Researcher: The target is a DUF1918 domain-containing protein from Actinomycetes.

Target sequence: MHAHDGDRLVVEGTRVGSPRREGEVLETHGPDGGPPFLVRWSDGAQCLVYPGTDAHIEPGAPTTPAAPASG

Starting minibinder: SIYSRETDRWLDPNGDPVTLTMIVNLVSPGLFSITGTVIDINFLMNVEVAPRPMSRRQIRRMQRDIRRVVRRIIRRRHRRQ

A model of the two together, with the target as the first chain:
């Protein structure tokens, strides 16, 4: 599992009663962008997360500009 | 509960000494509590570890890793102030 700053950590909560959570990956602290991650959850709280098997990374917004400013 | 304490020292961008003392406690399976003091700043950071069985040695290793990572985060934030 690997992430870049700005990606999203998604915890699916596949167990009954466990809601899906999403957070922004602020920093990666493992080798090659691996866990643990410093995450800002949707409520603004920051937490250092060592994810389990019910979590995955989704790409965040691109760091490259979406369109050139030449128009 | 199992805990560890670490003190770290460095200089801020103004050349002033900074001391960080950090205490890591295992509160329950999958939850660690980190408390500490940087000069004139108190902080609390929660750490979530996906639930798994761990021996005492594995817990100590996890605590060491958590301390290392949190120290890096706090030192980085302090340099930026």
């Amino acid at each position: 599992m690997h992430a870049h700053d700005g990606d999203r950590l998604v915890v699916e909560g596949t167990r009954v009663g466990s809601p899906r959570r999403e957070g922004e990956v602020l920093e990666t602290h493992g080798p090659d962008g691996g866990p643990p991650f410093l995450v800002r959850w949707s409520d603004g709280a920051q937490c250092l997360v060592y994810p389990g098997t019910d979590a995955h990374i989704e790409p965040g917004a691109p760091t490259t500009p979406a369109a050139p400013a030449s128009g | 509960s199992i805990y560890s304490r670490e003190t770290d020292r460095w200089l801020d961008p103004n050349g002033d000494p900074v001391t960080l003392t950090m205490i890591v406690n295992l509160v329950s399976p999958g939850l660690f509590s980190i408390t500490g003091t940087v000069i004139d700043i108190n902080f609390l950071m929660n750490v979530e570890v996906a639930p798994r069985p761990m021996s005492r040695r594995q817990i100590r290793r996890m605590q060491r890793d958590i301390r290392r990572v949190v120290r890096r985060i706090i030192r980085r934030r302090h340099r930026r102030q």

Modeller: Every structure and outcome here is a computed prediction, with no binding measurement behind it.

Researcher: Take the best design so far as the reference, beginning with that minibinder. Say whether D65E with R76M raises predicted binding.

Modeller: It doesn't; it lowers it sharply. In the reference, the binder's helix grazes target Y50 with D65 and forms a salt bridge to target E27 with R76. The mutant cannot be placed reliably on the target, so neither mutation can be singled out.

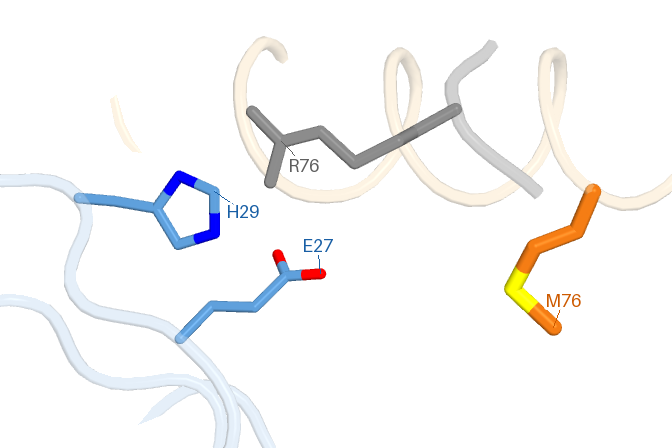
R76M near target E27 and H29, overlaid on the reference pose, with the old side chain gray, the new one orange and target residues blue. Dashes in these pictures mark polar contacts in a single prediction; the discussion ignores those that don't recur across predictions.

Researcher: Tighter or looser binding after V47Y and A50H?

Modeller: Much looser, in the prediction. Binder V47, on the fourth strand, rests against target L48 and Y50. In the following loop, A50 hydrogen-bonds to target Y50, backbone to backbone, and touches P51. The mutant has no dependable pose, perhaps because the larger rings crowd this close approach.

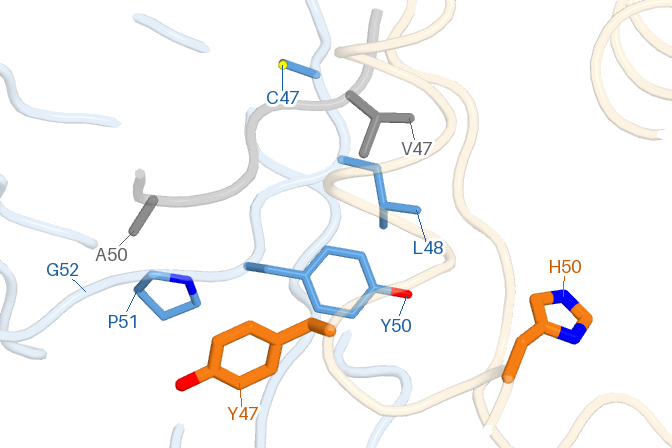
V47Y and A50H overlaid on the reference pose, near target L48, Y50 and P51.

Researcher: Is the R52F, R72S mutant better, worse or the same as the reference?

Modeller: Worse, as modelled. The binder's loop residue R52 brushes target Y50 and P51, and its helix residue R72 brushes target H29. Neither replacement holds a contact. Binder I66 and I73 also lose their packing against target Y50 and H29, respectively, suggesting a less well seated helix.

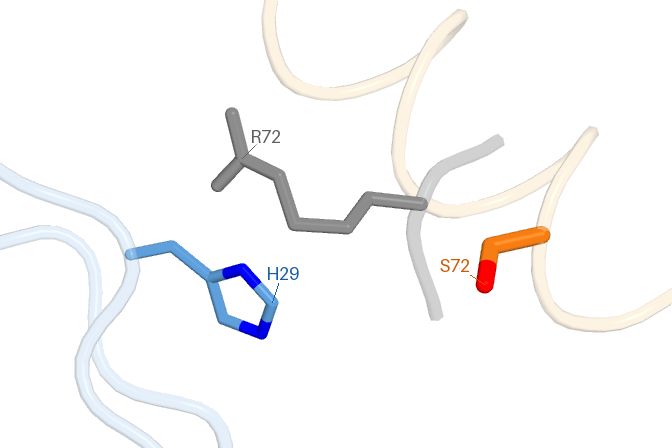
R72S beside target H29.

Researcher: Relative to the reference, would I66F with I73R be expected to raise or lower binding?

Modeller: Raise it, most likely, and this mutant becomes the reference. Both sit on the helix. Where I66 meets only target Y50, the larger F66 also reaches P36 and L48. R73 keeps isoleucine's contact with target H29, adding L38 and a salt bridge to E27. The binder's fourth strand gains contacts with target Q46 and C47, although its V47 loses packing. The credit could belong to either mutation.

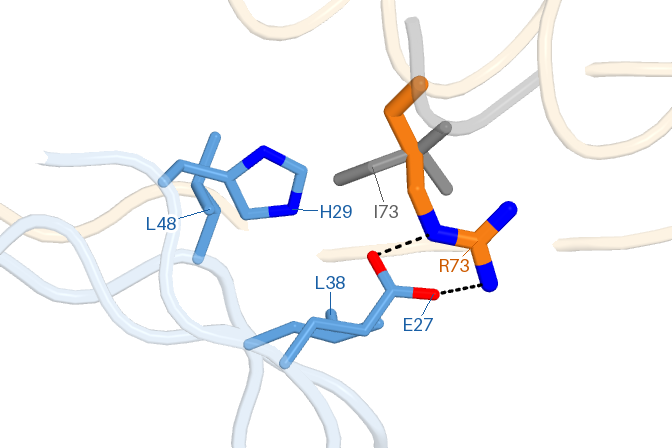
I73R among target E27, H29, L38 and L48.

Researcher: Say whether E48Q with A50E improves binding.

Modeller: It doesn't; predicted binding falls steeply. Binder E48, on the fourth strand, forms a salt bridge with target R21 and backbone hydrogen bonds with L48 and Y50, a pairing that binder A50 continues. The mutant finds no convincing placement. Losing the charge at 48 or adding bulk and charge at 50 could be responsible.

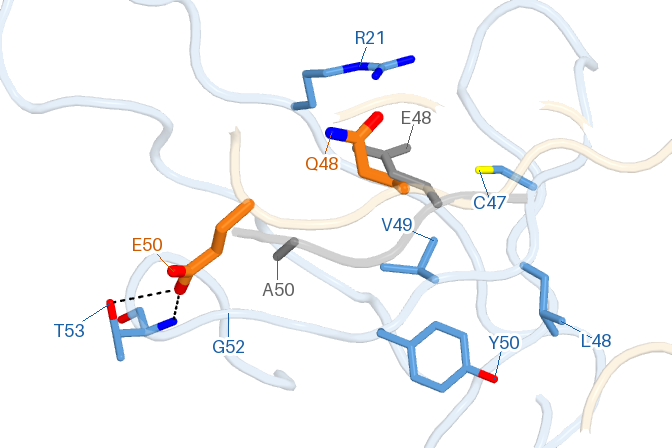
E48Q and A50E near target R21, C47, L48 and Y50.

Researcher: Tighter or looser after R76L and R80K?

Modeller: Neither, really, by the prediction, so the reference stays. On the binder's helix, leucine gives up R76's salt bridge to target E27, while position 80 has no lasting contact either way. That bridge seems dispensable here, possibly because binder R73 also pairs with E27.

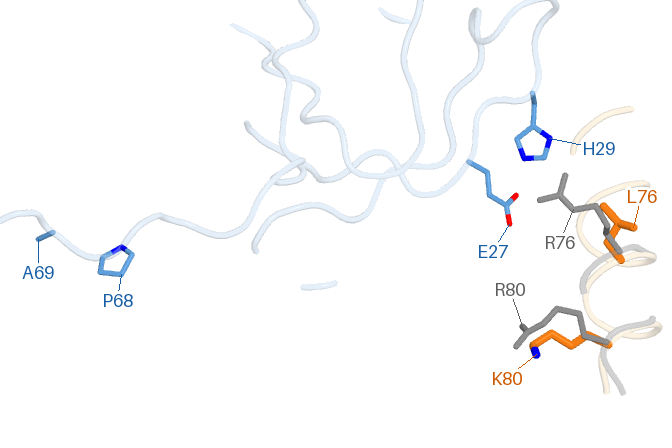
R76L and R80K with target E27, H29, P68 and A69.

Researcher: Is the D40G, R73I mutant better, worse or the same for binding?

Modeller: Better, as computed, and both mutations are carried forward. Restoring binder I73 keeps the packing against target H29 but gives up the salt bridge to E27. Position 40, on the binder's third strand, has no persistent target contact before or after. The contacts don't explain the gain.

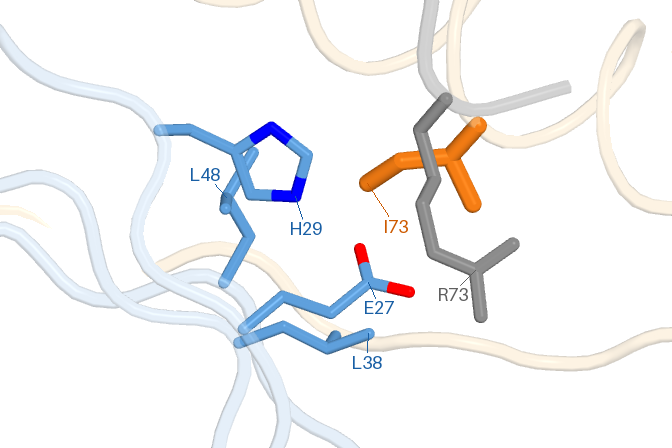
R73I among target E27, H29, L38 and L48.

Researcher: Would R5E with F66I be expected to raise or lower binding?

Modeller: Lower it, most likely. Binder I66 retains target Y50 but loses the ring's reach to P36 and L48, and the fourth strand loses contacts with target Q46 and C47. Position 5, on the first strand, holds no target contact in either form, but its charge reversal may contribute too.

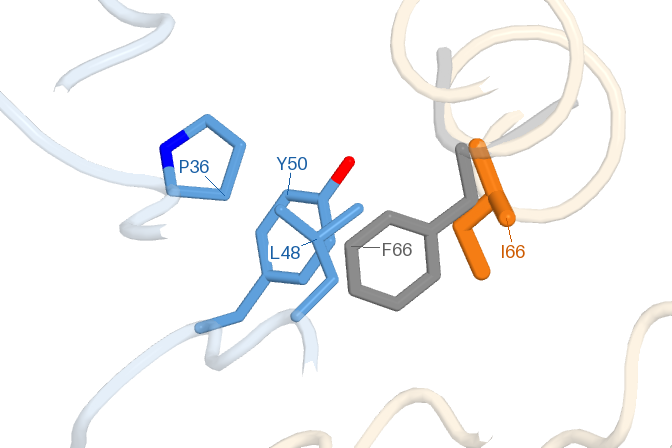
F66I beside target P36, L48 and Y50.

Researcher: Say whether I2E with D16N raises binding.

Modeller: It does in the prediction, making this the new reference. These positions lie on the binder's first and second strands, and neither engages the target steadily before or after. The contacts offer no reason for the improvement.

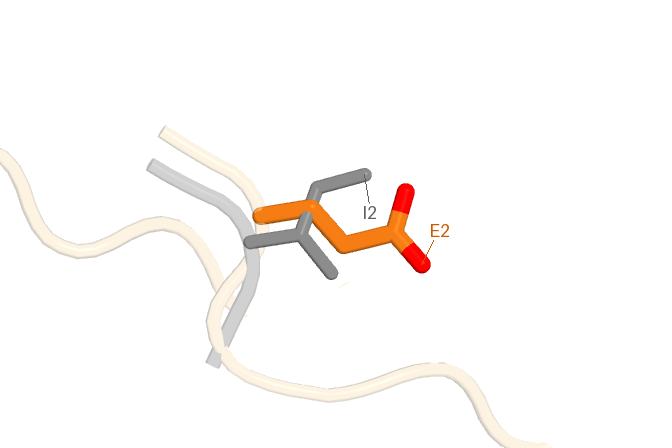
I2E, with no target residue near enough to draw.

Researcher: Tighter or looser with V47F and R76K?

Modeller: Looser, as modelled. Binder V47 only skims target C47 and L48, whereas phenylalanine packs against L48, as binder M45 and I73 now do. Lysine at 76 preserves the salt bridge to target E27. The contacts leave the decline unexplained, and added packing evidently need not mean a better design.

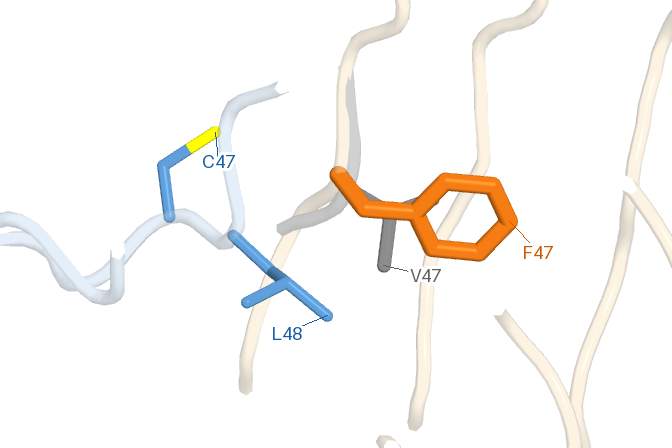
V47F beside target C47 and L48.

Researcher: Is the F66N, I73H mutant better, worse or the same as the reference?

Modeller: Far worse in predicted binding, with no trustworthy pose. In the reference, binder F66 covers target P36, L48 and Y50, while I73 lies against target H29 and L38. More polar side chains plausibly suit this largely hydrophobic surface poorly, though their separate effects are unknown.

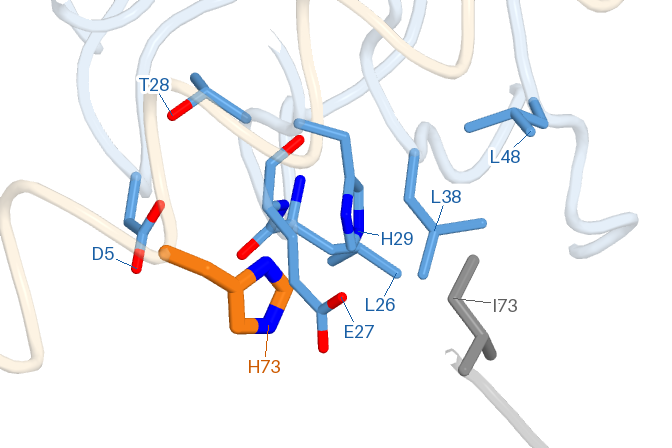
I73H overlaid on the reference pose, near target E27, H29, L38 and L48.

Researcher: Would you expect R52L with V70M to raise or lower binding?

Modeller: Lower it, most likely. Binder R52 now lies against target Y50 and hydrogen-bonds to the backbone of Y50 and P51. Leucine keeps the packing, but its side chain cannot donate hydrogen bonds. On the helix, M70 turns valine's light touch on target L48 into packing, apparently without compensating.

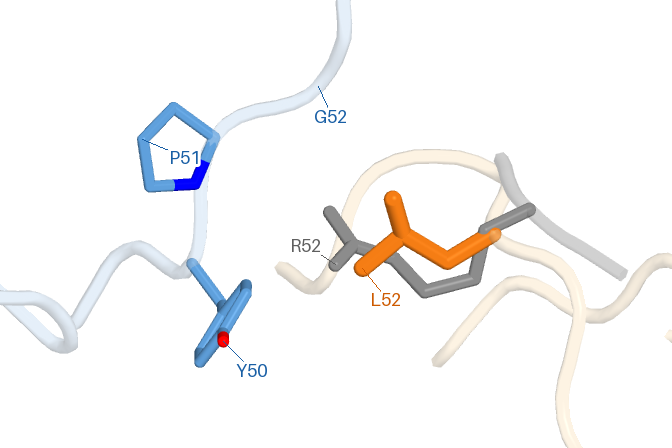
R52L near target Y50, P51 and G52.

Researcher: Say whether M45V with F66I raises binding.

Modeller: It does, as computed, and the reference takes both. On the fourth strand, V45 keeps methionine's contacts with target Q46 and C47 but drops L38, while binder I66 again meets only target Y50. Along the helix, D65 gains a hydrogen bond to target Y50, V69 meets target P36 and R72 meets target H29, though the loop's R52 loses its packing. Valine's preference for strands may help, but F66I has fared differently with different partners, and neither mutation appears alone.

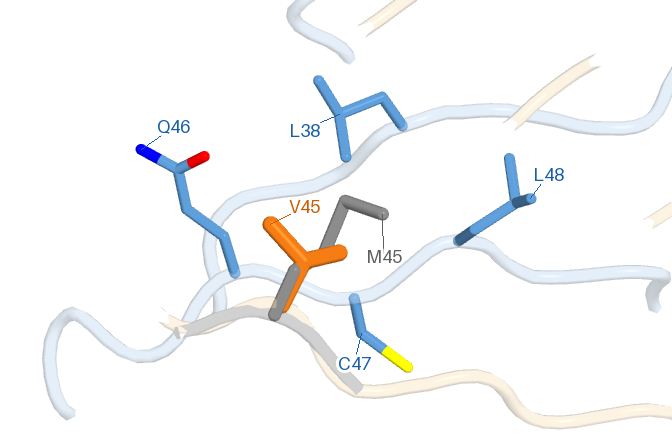
M45V among target L38, Q46, C47 and L48.

Researcher: Tighter or looser after E48V and R72L?

Modeller: Looser, according to the prediction. Binder V48 keeps the backbone hydrogen bonds and the packing against target C47, but has no charge to pair with target R21. On the helix, L72 only grazes target H29, where arginine rests against it. Either loss could matter.

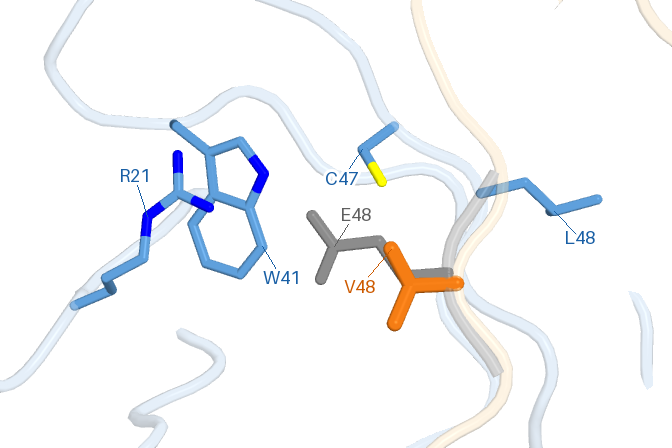
E48V near target R21, W41, C47 and L48.

Researcher: Is the V47I, R80H mutant better, worse or the same?

Modeller: About the same in predicted binding, so neither mutation is kept. Isoleucine at binder position 47 touches target C47 and L48 as lightly as valine does. Near the helix's end, R80 has a salt bridge to target E27 in this reference, and histidine loses it at little apparent cost.

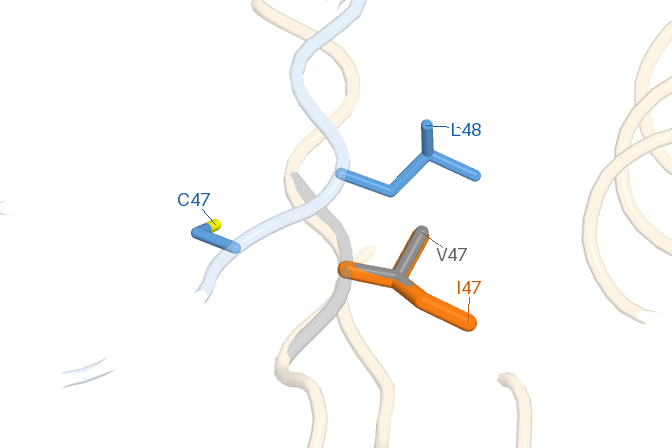
V47I beside target C47 and L48.

Researcher: Relative to the reference, would E48W with D65S be expected to raise or lower binding?

Modeller: Lower it greatly, most likely. Binder W48 loses glutamate's salt bridge to target R21, its packing against C47 and its backbone bonds to L48 and Y50. Binder S65 loses the hydrogen bond to target Y50. The binder shifts position, and its R72 leaves target H29. Tryptophan may be too bulky for a strand pairing that valine preserves.

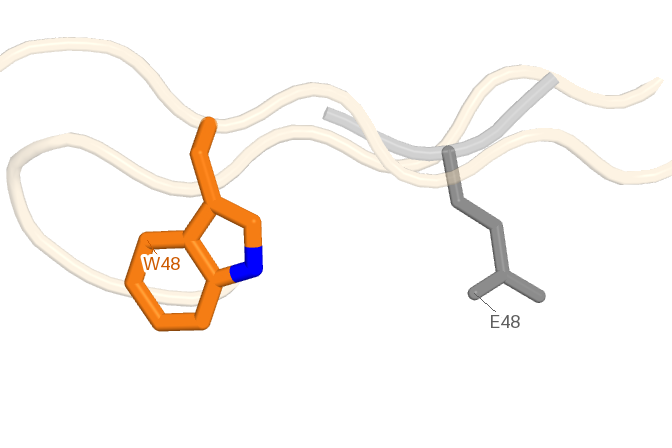
E48W with the old binder overlaid on the new pose and no target residue close enough to draw.

Researcher: Say whether D65T with R77M improves binding.

Modeller: It doesn't; modelled binding drops a long way. The binder's helix hydrogen-bonds to target Y50 through D65 and to target Q46 through R77. Threonine scarcely reaches Y50, and methionine holds no contact. Binder V45 and E48 lose packing too, so one or both hydrogen bonds may help seat the strand.

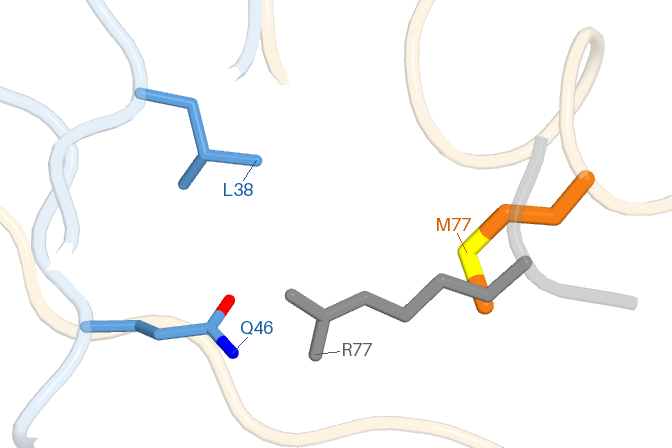
R77M near target L38 and Q46.

Researcher: Tighter or looser after L44Y and R52V?

Modeller: Far looser, as predicted. On the fourth strand, Y44 loses leucine's faint contact with target Q46, and in the loop V52 loses arginine's hydrogen bonds to the target backbone at Y50 and P51. Binder V47 gains packing, but V45 leaves target Q46 and C47, and binder N46 loses its backbone bond to Q46. The pairing appears to fray at that end.

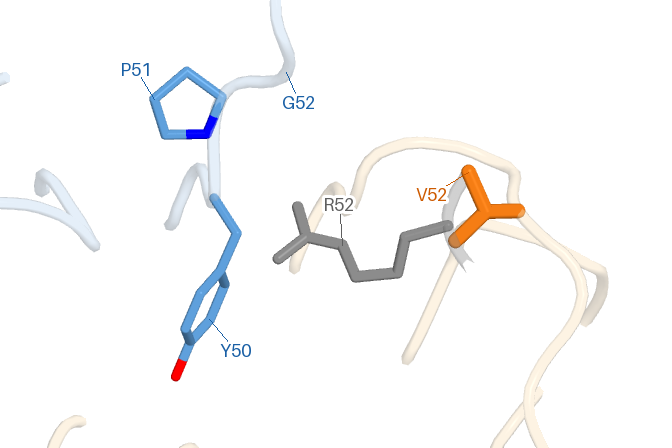
R52V near target Y50, P51 and G52.

Researcher: Which design ranks best overall?

Modeller: The one carrying I2E, D16N, D40G and M45V, with both I66 and I73 as in the start. Its predicted binding is far better than the starting design's, and its interface is modelled with confidence.

Its sequence: SEYSRETDRWLDPNGNPVTLTMIVNLVSPGLFSITGTVIGINFLVNVEVAPRPMSRRQIRRMQRDIRRVVRRIIRRRHRRQ

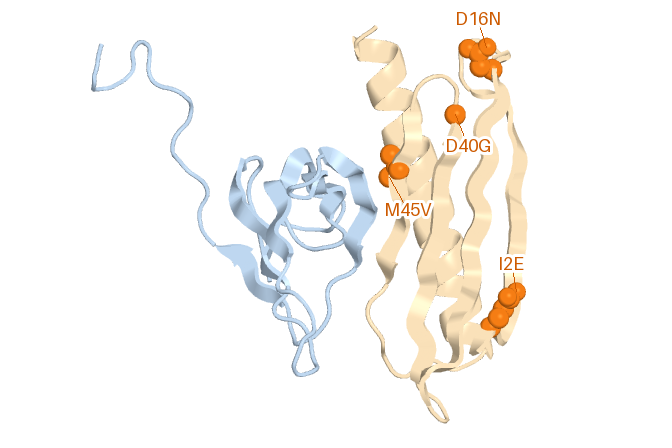
The whole final complex, with the target pale blue, the binder pale orange and side chains that differ from the start as orange spheres.

Researcher: What does this target want from a binder?

Modeller: The predictions favor a strand paired with the target's backbone at Q46, L48 and Y50, through binder N46, E48 and A50. Glutamate suits position 48 because it also pairs with target R21. The best design has valine at 45 and a small alanine at 50, while 47 accepts valine or isoleucine. In the loop, arginine is favored at 52, where it can hydrogen-bond to the target's backbone.

On the helix, they favor hydrophobic residues at 62, 66, 69 and 73, covering target Y50, P36, L48, H29 and L38. Position 66 accommodates isoleucine or phenylalanine, and 73 also tolerates arginine. Binder D65 and R77 supply hydrogen bonds to target Y50 and Q46, and binder R72 rests on target H29. The salt bridges from binder R76 and R80 to target E27 each look dispensable where another arginine can pair with it.

The predictions disfavor mutants with aromatic residues at binder 47 or 48, no charge at 48, larger residues at 50, asparagine and histidine together at 66 and 73, or replacements for R52, D65, R72 or R77. These mutations all come in pairs, so each preference is an inference, and the gains involving positions 2, 16 and 40 remain unexplained by the contacts.